The target was methylated-DNA--protein-cysteine methyltransferase from Alteromonadaceae.

Target sequence: MVDVAIQSKILKTLSIVPSGYVISYGQLADLAGLPGKARLVGKCLKGSDVTTRWHRVIRADGKIAFPAGSELAEEQRSLLVSEGVVVRNHRVNMKIYGWKPSLYTLLAELDQ

Starting minibinder: SEAEVRAVIQDYEDKVAETNALYEAFKAKPGLSEEIEANLKRKYQQFLPYLYQEMLRGLAALQ

Folding the sequences together gives this model.
């Protein structure tokens, strides 16, 4: 079970990832102040509603975490493609589409 | 390749330098409250390890 405070930190951080970019599970955990807790990100996103930007979260190697051909994988692919993210062979090029915030981004966008 | 590895490390070093410069610039602003200074320091201390982990992820992607 994911603590509400932990879930809030993860979802708040995810809320500032812009359209056309993706973030890895580990990256999201690190930026949310939860280093080493990438698996908690996955649990947290399972319980979130459809208004989250869950589709922007992928594996660090660029692979979509859901099985190829699964309903969630196809939905994620469709949402990413609609935002201009190229998805090829179940993968996203993290060098091109990986979100790279600065300290300024964190100070300006996150309440802490 | 060696060139790709050097580029990942150089990118990390550039981002650390940028982060340090931003931190010093924000810290130098007059009239910062204790709460704002504490938040700034917390974000800075969190962001440096994040950059290091991002470098490691970038190196791993070259495998």

All structures and binding outcomes described here were predicted by computation, and none was measured in an experiment.

## Round 1: Positions 42 and 50

The starting binder served as the first template, and the substitutions were Arg42 to His and Tyr50 to Trp. Arg42 had only grazed target Gln112, while Tyr50 hydrogen-bonded to target Gln27 and lay against Gln27, Asp30, Leu31 and Pro101.

The variant ranked far lower and could not be placed reliably on the target. The bulkier indole may not have fitted the tyrosine's site, though the two changes were not separated.

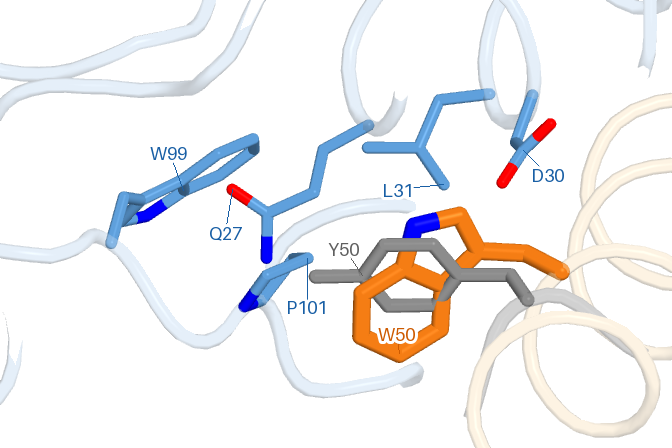
Binder Tyr50 to Trp near target Gln27, Asp30, Leu31 and Pro101, with the old side chain gray, the new one orange and target residues blue. In every panel, a dashed line is a polar contact in that particular model; the text counts only contacts that most of the models share.

## Round 2: Positions 18 and 57

Glu18 to Arg was paired with Arg57 to Thr. On binder helix 1, Glu18 had brushed target Ser102; on helix 2, Arg57 formed a salt bridge with target Asp30 and touched Ala60.

Predicted binding was much weaker, with no dependable complex. Threonine is short and uncharged, so losing the salt bridge was a plausible cause, although position 18 may have contributed.

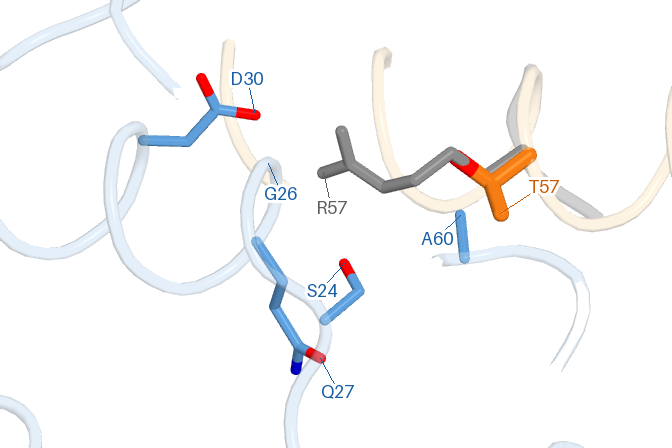
Binder Arg57 to Thr, overlaid on the template complex near target Asp30 and Ala60.

## Round 3: Positions 19 and 30

Next came Thr19 to Asn and Pro30 to Gly. Thr19, on helix 1, had rested against target Leu103, while Pro30 sat in the binder's loop without a lasting target contact.

The pair was expected to hurt badly, and no clear binding mode emerged. A polar amide may have suited the leucine poorly, or glycine may have loosened the loop.

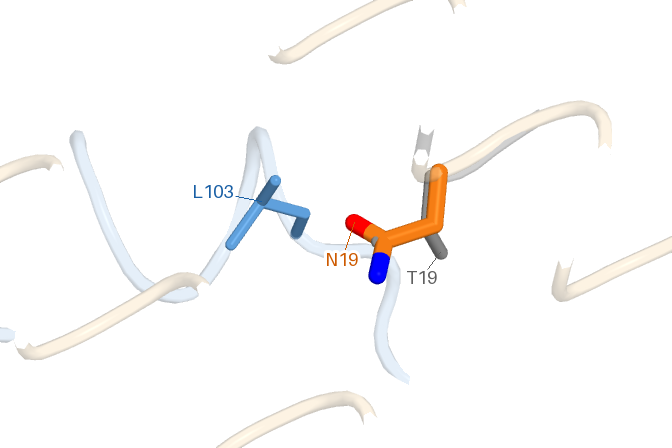
Binder Thr19 to Asn beside target Leu103.

## Round 4: Position 50

Tyr50 to Gln, made alone, replaced the residue that hydrogen-bonded to target Gln27 and covered Asp30, Leu31 and Pro101.

This variant was predicted to bind far more weakly, and its placement was uncertain. Glutamine can also hydrogen-bond, which suggested that the site needed the shape and reach of the tyrosine ring as well.

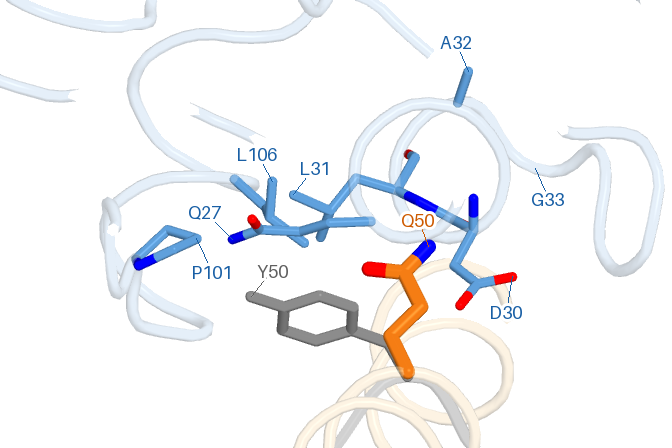
Binder Tyr50 to Gln, superimposed on the template complex near target Gln27, Asp30, Leu31 and Pro101.

## Round 5: Position 54

Glu54 to His changed a helix 2 residue that leaned on target Gln27.

The design ranked far lower and had no trustworthy bound arrangement. That modest contact did not readily explain so large a drop, though a ring one turn from binder Tyr50 might have disturbed the local fit.

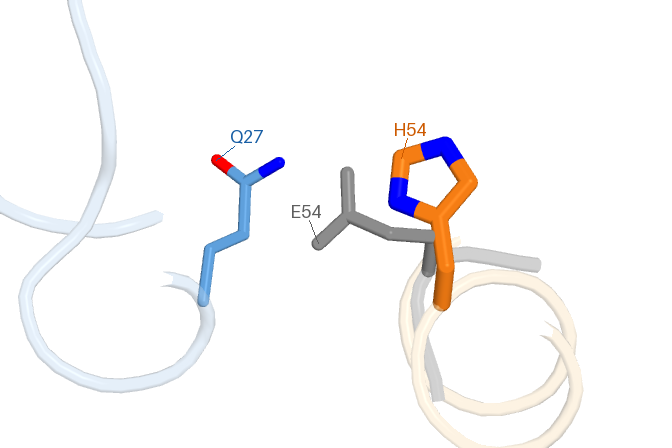
Binder Glu54 to His beside target Gln27.

## Round 6: Position 43

Lys43 to Leu altered a helix 2 side chain lying against target Leu107 and Gln112.

The variant was predicted to bind more tightly and became the template. Leu43 kept the contact with target Leu107 and gave up Gln112. Leucine probably covered this nonpolar surface without the cost of bringing lysine's charged tip close to it.

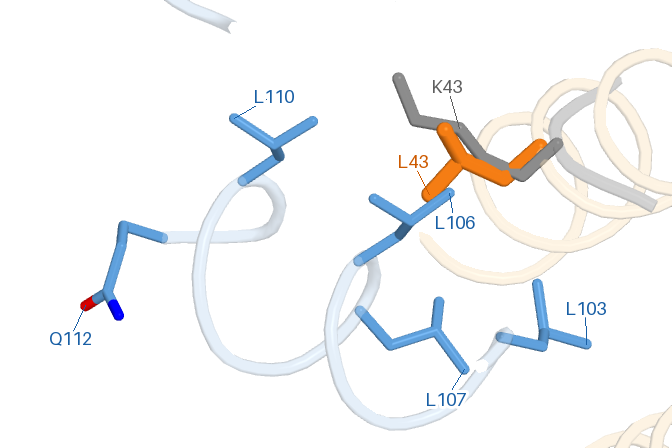
Binder Lys43 to Leu near target Leu106, Leu107, Leu110 and Gln112.

## Round 7: Position 19

Thr19 to Leu was tried at the helix 1 contact with target Leu103.

It was expected to hurt severely, and the binder found no convincing position. Together with the asparagine variant, this hinted that the space suited a small, beta-branched residue and that hydrophobicity alone was insufficient.

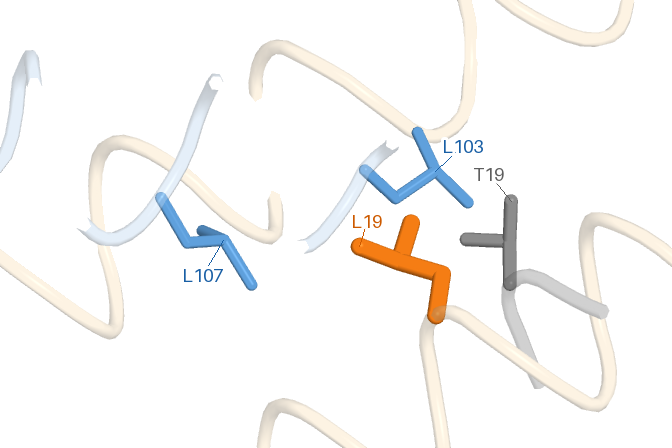
Binder Thr19 to Leu near target Leu103 and Leu107.

## Round 8: Positions 35 and 53

Helix 2 received Glu35 to Arg and Gln53 to Arg. Glu35 had no persistent partner on the target, whereas Gln53 touched target Asp30.

The pair ranked higher, and both were carried forward. Arg53 stayed against target Asp30, formed a salt bridge with it and reached Pro35, while Arg35 still made no steady contact. The new charge pair was the likelier explanation, though neither substitution was tested alone.

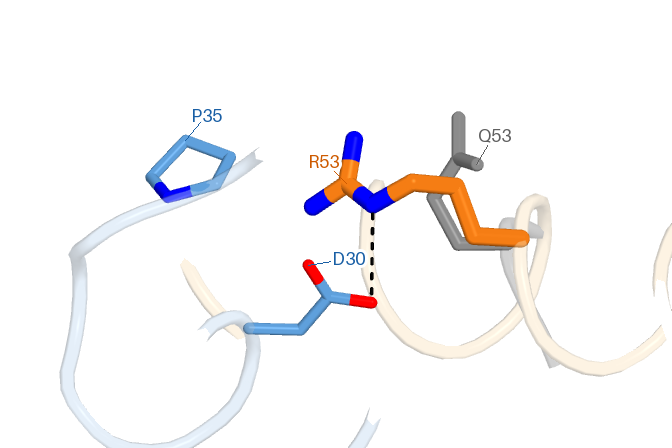
Binder Gln53 to Arg beside target Asp30 and Pro35.

## Round 9: Positions 23 and 26

Tyr23 to Ser and Phe26 to Trp changed helix 1, where Tyr23 had skimmed target Leu103 and Phe26 had rested on target Leu107.

Modelled binding weakened sharply, leaving no reliable contacts to inspect. Tryptophan may have been too large, or serine may have removed support that the tyrosine gave the binder's fold.

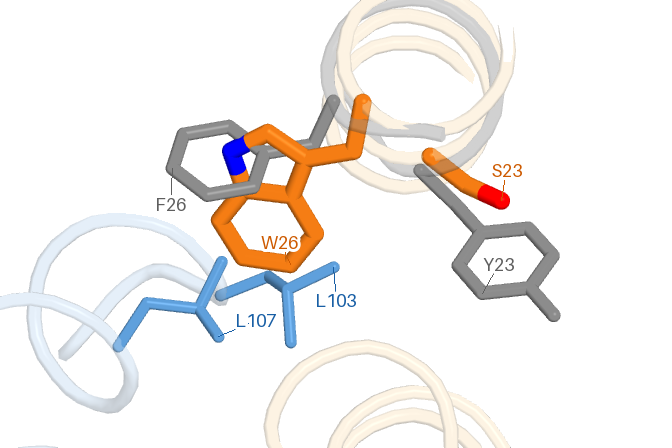
Binder Phe26 to Trp and Tyr23 to Ser, overlaid on the template complex near target Leu103 and Leu107.

## Round 10: Position 26

Phe26 to Met exchanged the ring against target Leu107 for a flexible nonpolar chain.

The ranking was essentially unchanged, and the template kept phenylalanine. Met26 made only glancing contact with target Leu107, suggesting that close aromatic packing was not essential here.

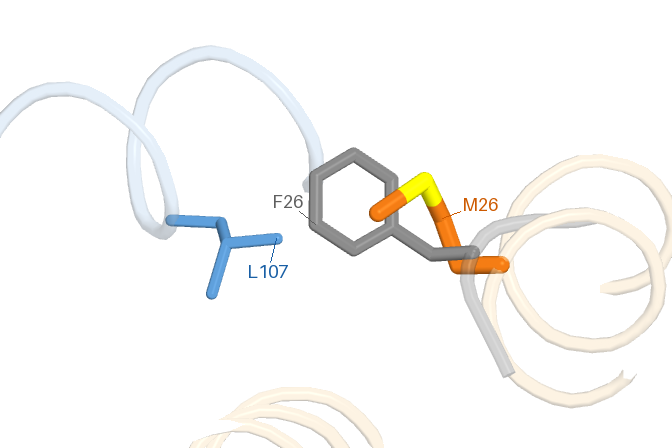
Binder Phe26 to Met beside target Leu107.

## Round 11: Positions 43, 47 and 50

This round combined Leu43 to Val, Phe47 to Tyr and Tyr50 to Asn. Leu43 had touched target Leu107, and Phe47 sat among target Leu31, Pro101, Ser102, Leu103 and Leu106. Tyr50 hydrogen-bonded to target Gln27 and contacted Asp30 and Leu31.

The combination ranked far lower, without a credible complex. Shortening residues 43 and 50 could have cost packing, and the hydroxyl added at 47 could have been awkward in a largely nonpolar pocket. Their separate effects remained unknown.

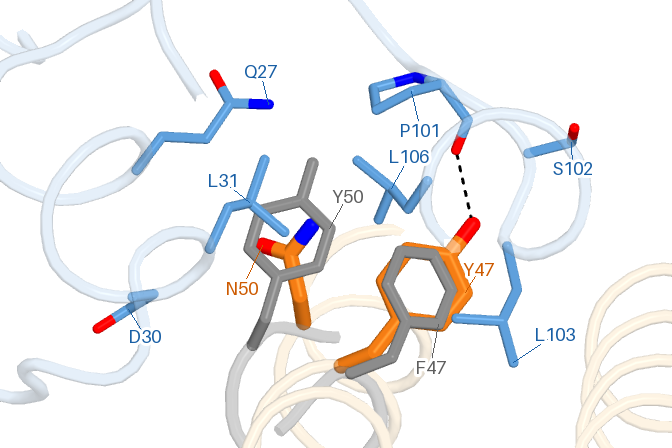
Binder Phe47 to Tyr and Tyr50 to Asn near target Gln27, Leu31, Pro101, Leu103 and Leu106.

## Round 12: Position 43

Leu43 to Ile moved the branch point of the side chain touching target Leu107.

The variant was predicted to bind more weakly, so leucine stayed. Yet Ile43 contacted target Leu106, Leu107 and Asp111, and binder Tyr50 regained target Pro101. These added contacts did not explain the decline; beta branching may have been less comfortable at this point in the helix.

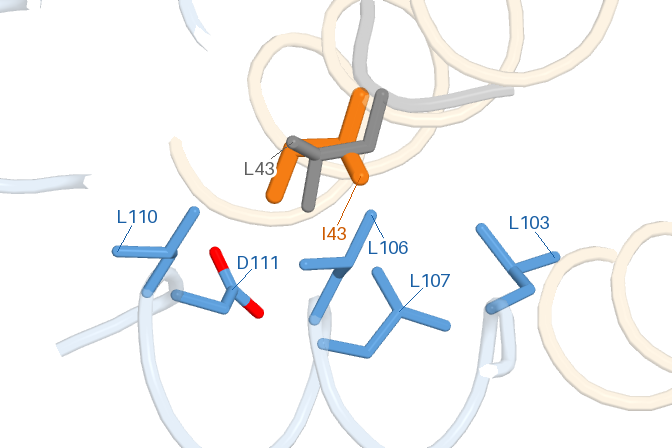
Binder Leu43 to Ile near target Leu106, Leu107 and Asp111.

## Round 13: Positions 46 and 50

Gln46 to Ala accompanied Tyr50 to Phe. In the template, Gln46 met target Gly33, while Tyr50 hydrogen-bonded to target Gln27 and lay over Asp30 and Leu31.

The result ranked far lower. Ala46 touched target Leu31, and Phe50 contacted target Gln27, Leu31 and Pro101 without the hydrogen bond or the Asp30 contact. Elsewhere, binder Leu43 gained target Leu110, and binder Glu54 lost target Gln27. The missing hydroxyl was a reasonable suspect, but trimming residue 46 could also have mattered.

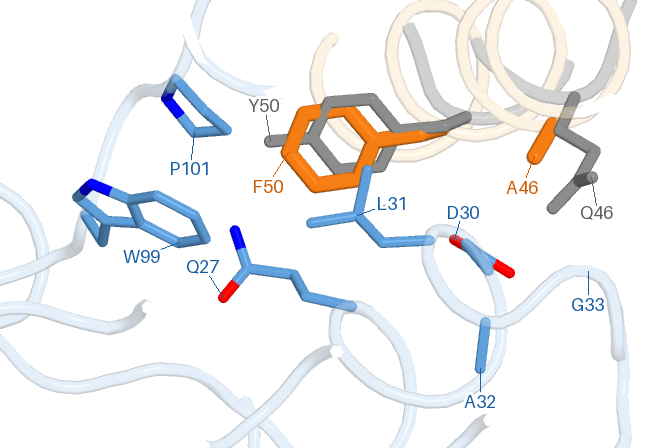
Binder Tyr50 to Phe and Gln46 to Ala near target Gln27, Asp30, Leu31 and Gly33.

## Round 14: Positions 22 and 40

Leu22 to Ile and Leu40 to Ala altered both helices. Leu22 had contacted target Leu103, and Leu40 had contacted target Leu107.

Together they were expected to help, and this became the template. Ile22 retained target Leu103 and added Tyr104, while Ala40 only brushed target Leu107 and Asp111. Binder Glu54 eased away from target Gln27. A better fit at 22 or less crowding at 40 could have accounted for the gain.

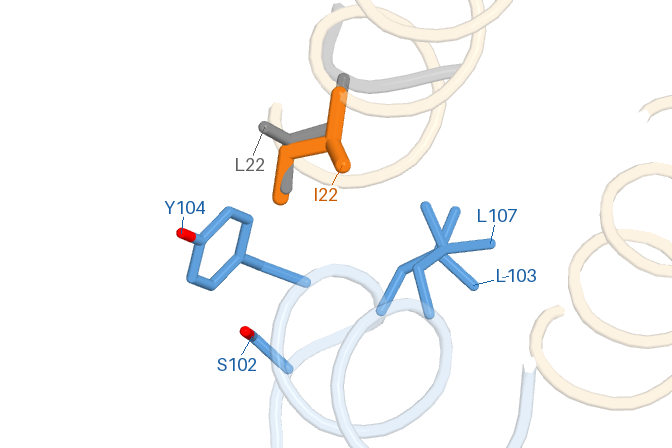
Binder Leu22 to Ile near target Leu103 and Tyr104.

## Round 15: Positions 43, 49 and 54

Helix 2 took Leu43 to Arg, Pro49 to Val and Glu54 to Arg. By now Leu43 lay against target Leu106, Leu107 and Leu110, Pro49 had no stable contact, and Glu54 scarcely reached target Gln27.

Tighter binding was predicted, and all three entered the template. Arg43 traded the leucine contacts for a salt bridge with target Glu109, Val49 met target Pro35, and Arg54 grazed target Lys100. Arg43 thus had an acidic partner that the original lysine lacked, and removing proline may also have steadied the helix. No single substitution could be credited.

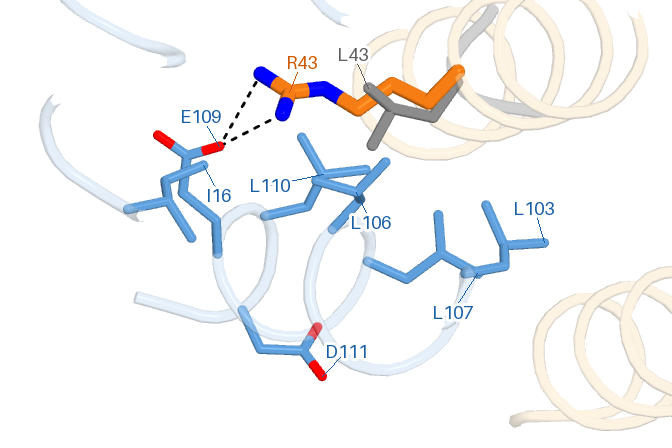
Binder Leu43 to Arg near target Leu106, Leu107, Glu109 and Leu110.

## Round 16: Position 36

Ile36 to Val shortened a helix 2 residue in light contact with target Leu110.

Predicted binding stayed about level, and isoleucine was retained. Val36 skimmed target Gln112, and binder Arg43 gained a salt bridge with target Asp111. Position 36 seemed peripheral, and the extra charge pair brought no evident benefit.

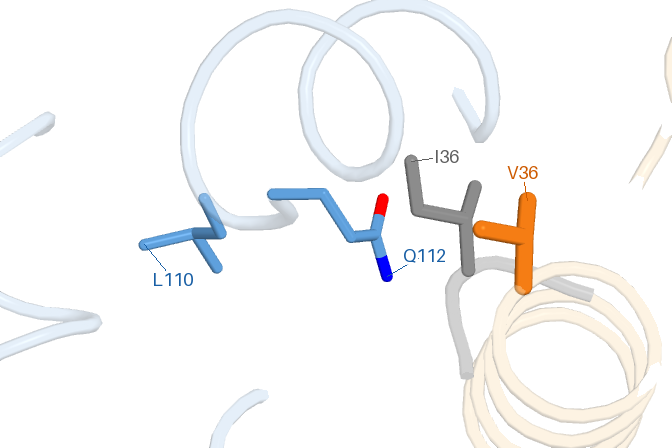
Binder Ile36 to Val near target Leu110 and Gln112.

## Round 17: Positions 43 and 50

Arg43 to Pro was combined with Tyr50 to Arg. Arg43 had paired with target Glu109, while Tyr50 hydrogen-bonded to target Gln27 and rested on Asp30 and Leu31.

The variant ranked far below the template, with no well-defined complex. Proline could not keep the salt bridge and may have distorted the helix, while arginine was probably a poor stand-in for the tyrosine ring.

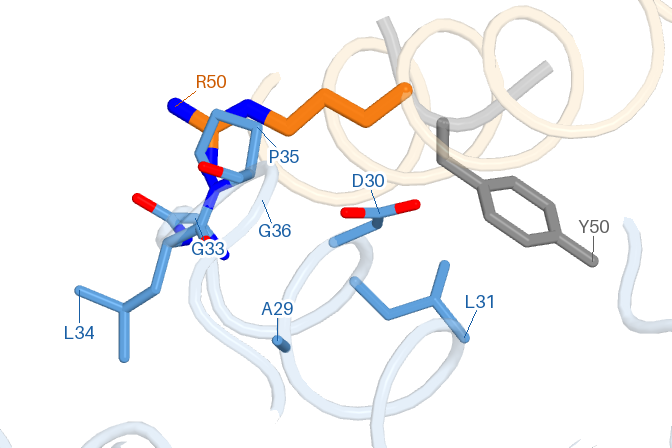
Binder Tyr50 to Arg, superimposed on the template complex near target Asp30, Leu31 and Pro35.

## Round 18: Positions 23 and 47

Tyr23 to Arg came with Phe47 to Asn. Tyr23 had lightly touched target Leu103, and Phe47 nestled among target Leu31, Pro101, Ser102, Leu103 and Leu106.

The pair was predicted to bind far more weakly, and the binder's position was unresolved. A small polar amide likely left the phenylalanine's pocket underfilled, although both variants that replaced Tyr23 fared badly, so that change may have mattered too.

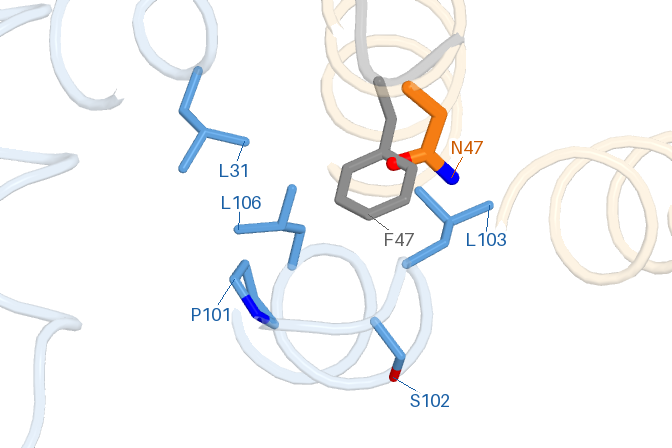
Binder Phe47 to Asn, overlaid on the template complex near target Leu31, Pro101, Leu103 and Leu106.

## What the predictions favored

The best design overall came from round 15. It ranked far higher than the start and had a confidently predicted interface, carrying Leu22 to Ile, Glu35 to Arg, Leu40 to Ala, Lys43 to Arg, Pro49 to Val, Gln53 to Arg and Glu54 to Arg.

Final sequence: SEAEVRAVIQDYEDKVAETNAIYEAFKAKPGLSERIEANAKRRYQQFLVYLYRRMLRGLAALQ

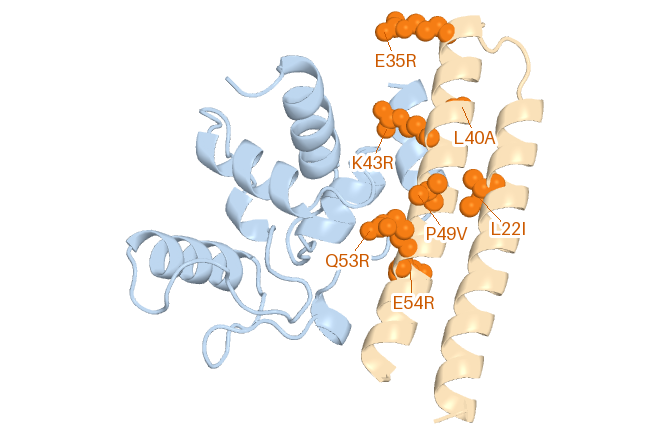
The final complex, with the target pale blue, the binder pale orange and side chains that differ from the start shown as orange spheres.

The predictions favored an aromatic center on binder helix 2, with Phe47 in the pocket around target Leu31, Pro101, Leu103 and Leu106, and Tyr50 offering both a ring and a hydrogen bond to target Gln27. Beside it, binder helix 1 covered target Leu103, Tyr104 and Leu107 with a small Thr19 and nonpolar residues at 22 and 26, where methionine served about as well as Phe26.

Around that center, the preferred design matched target acids with arginines: binder Arg53 and Arg57 at Asp30, and binder Arg43 at Glu109. Binder Lys29 also paired with target Asp111, and binder Val49 supplied a nonpolar contact with target Pro35.

On the binder, single substitutions argued against leucine at 19, isoleucine at 43, glutamine at 50 and histidine at 54. Every variant that replaced Tyr50 ranked far lower. The predictions also favored keeping Tyr23, Phe47 and Arg57 and leaving proline out of helix 2, although that evidence came only from combined substitutions.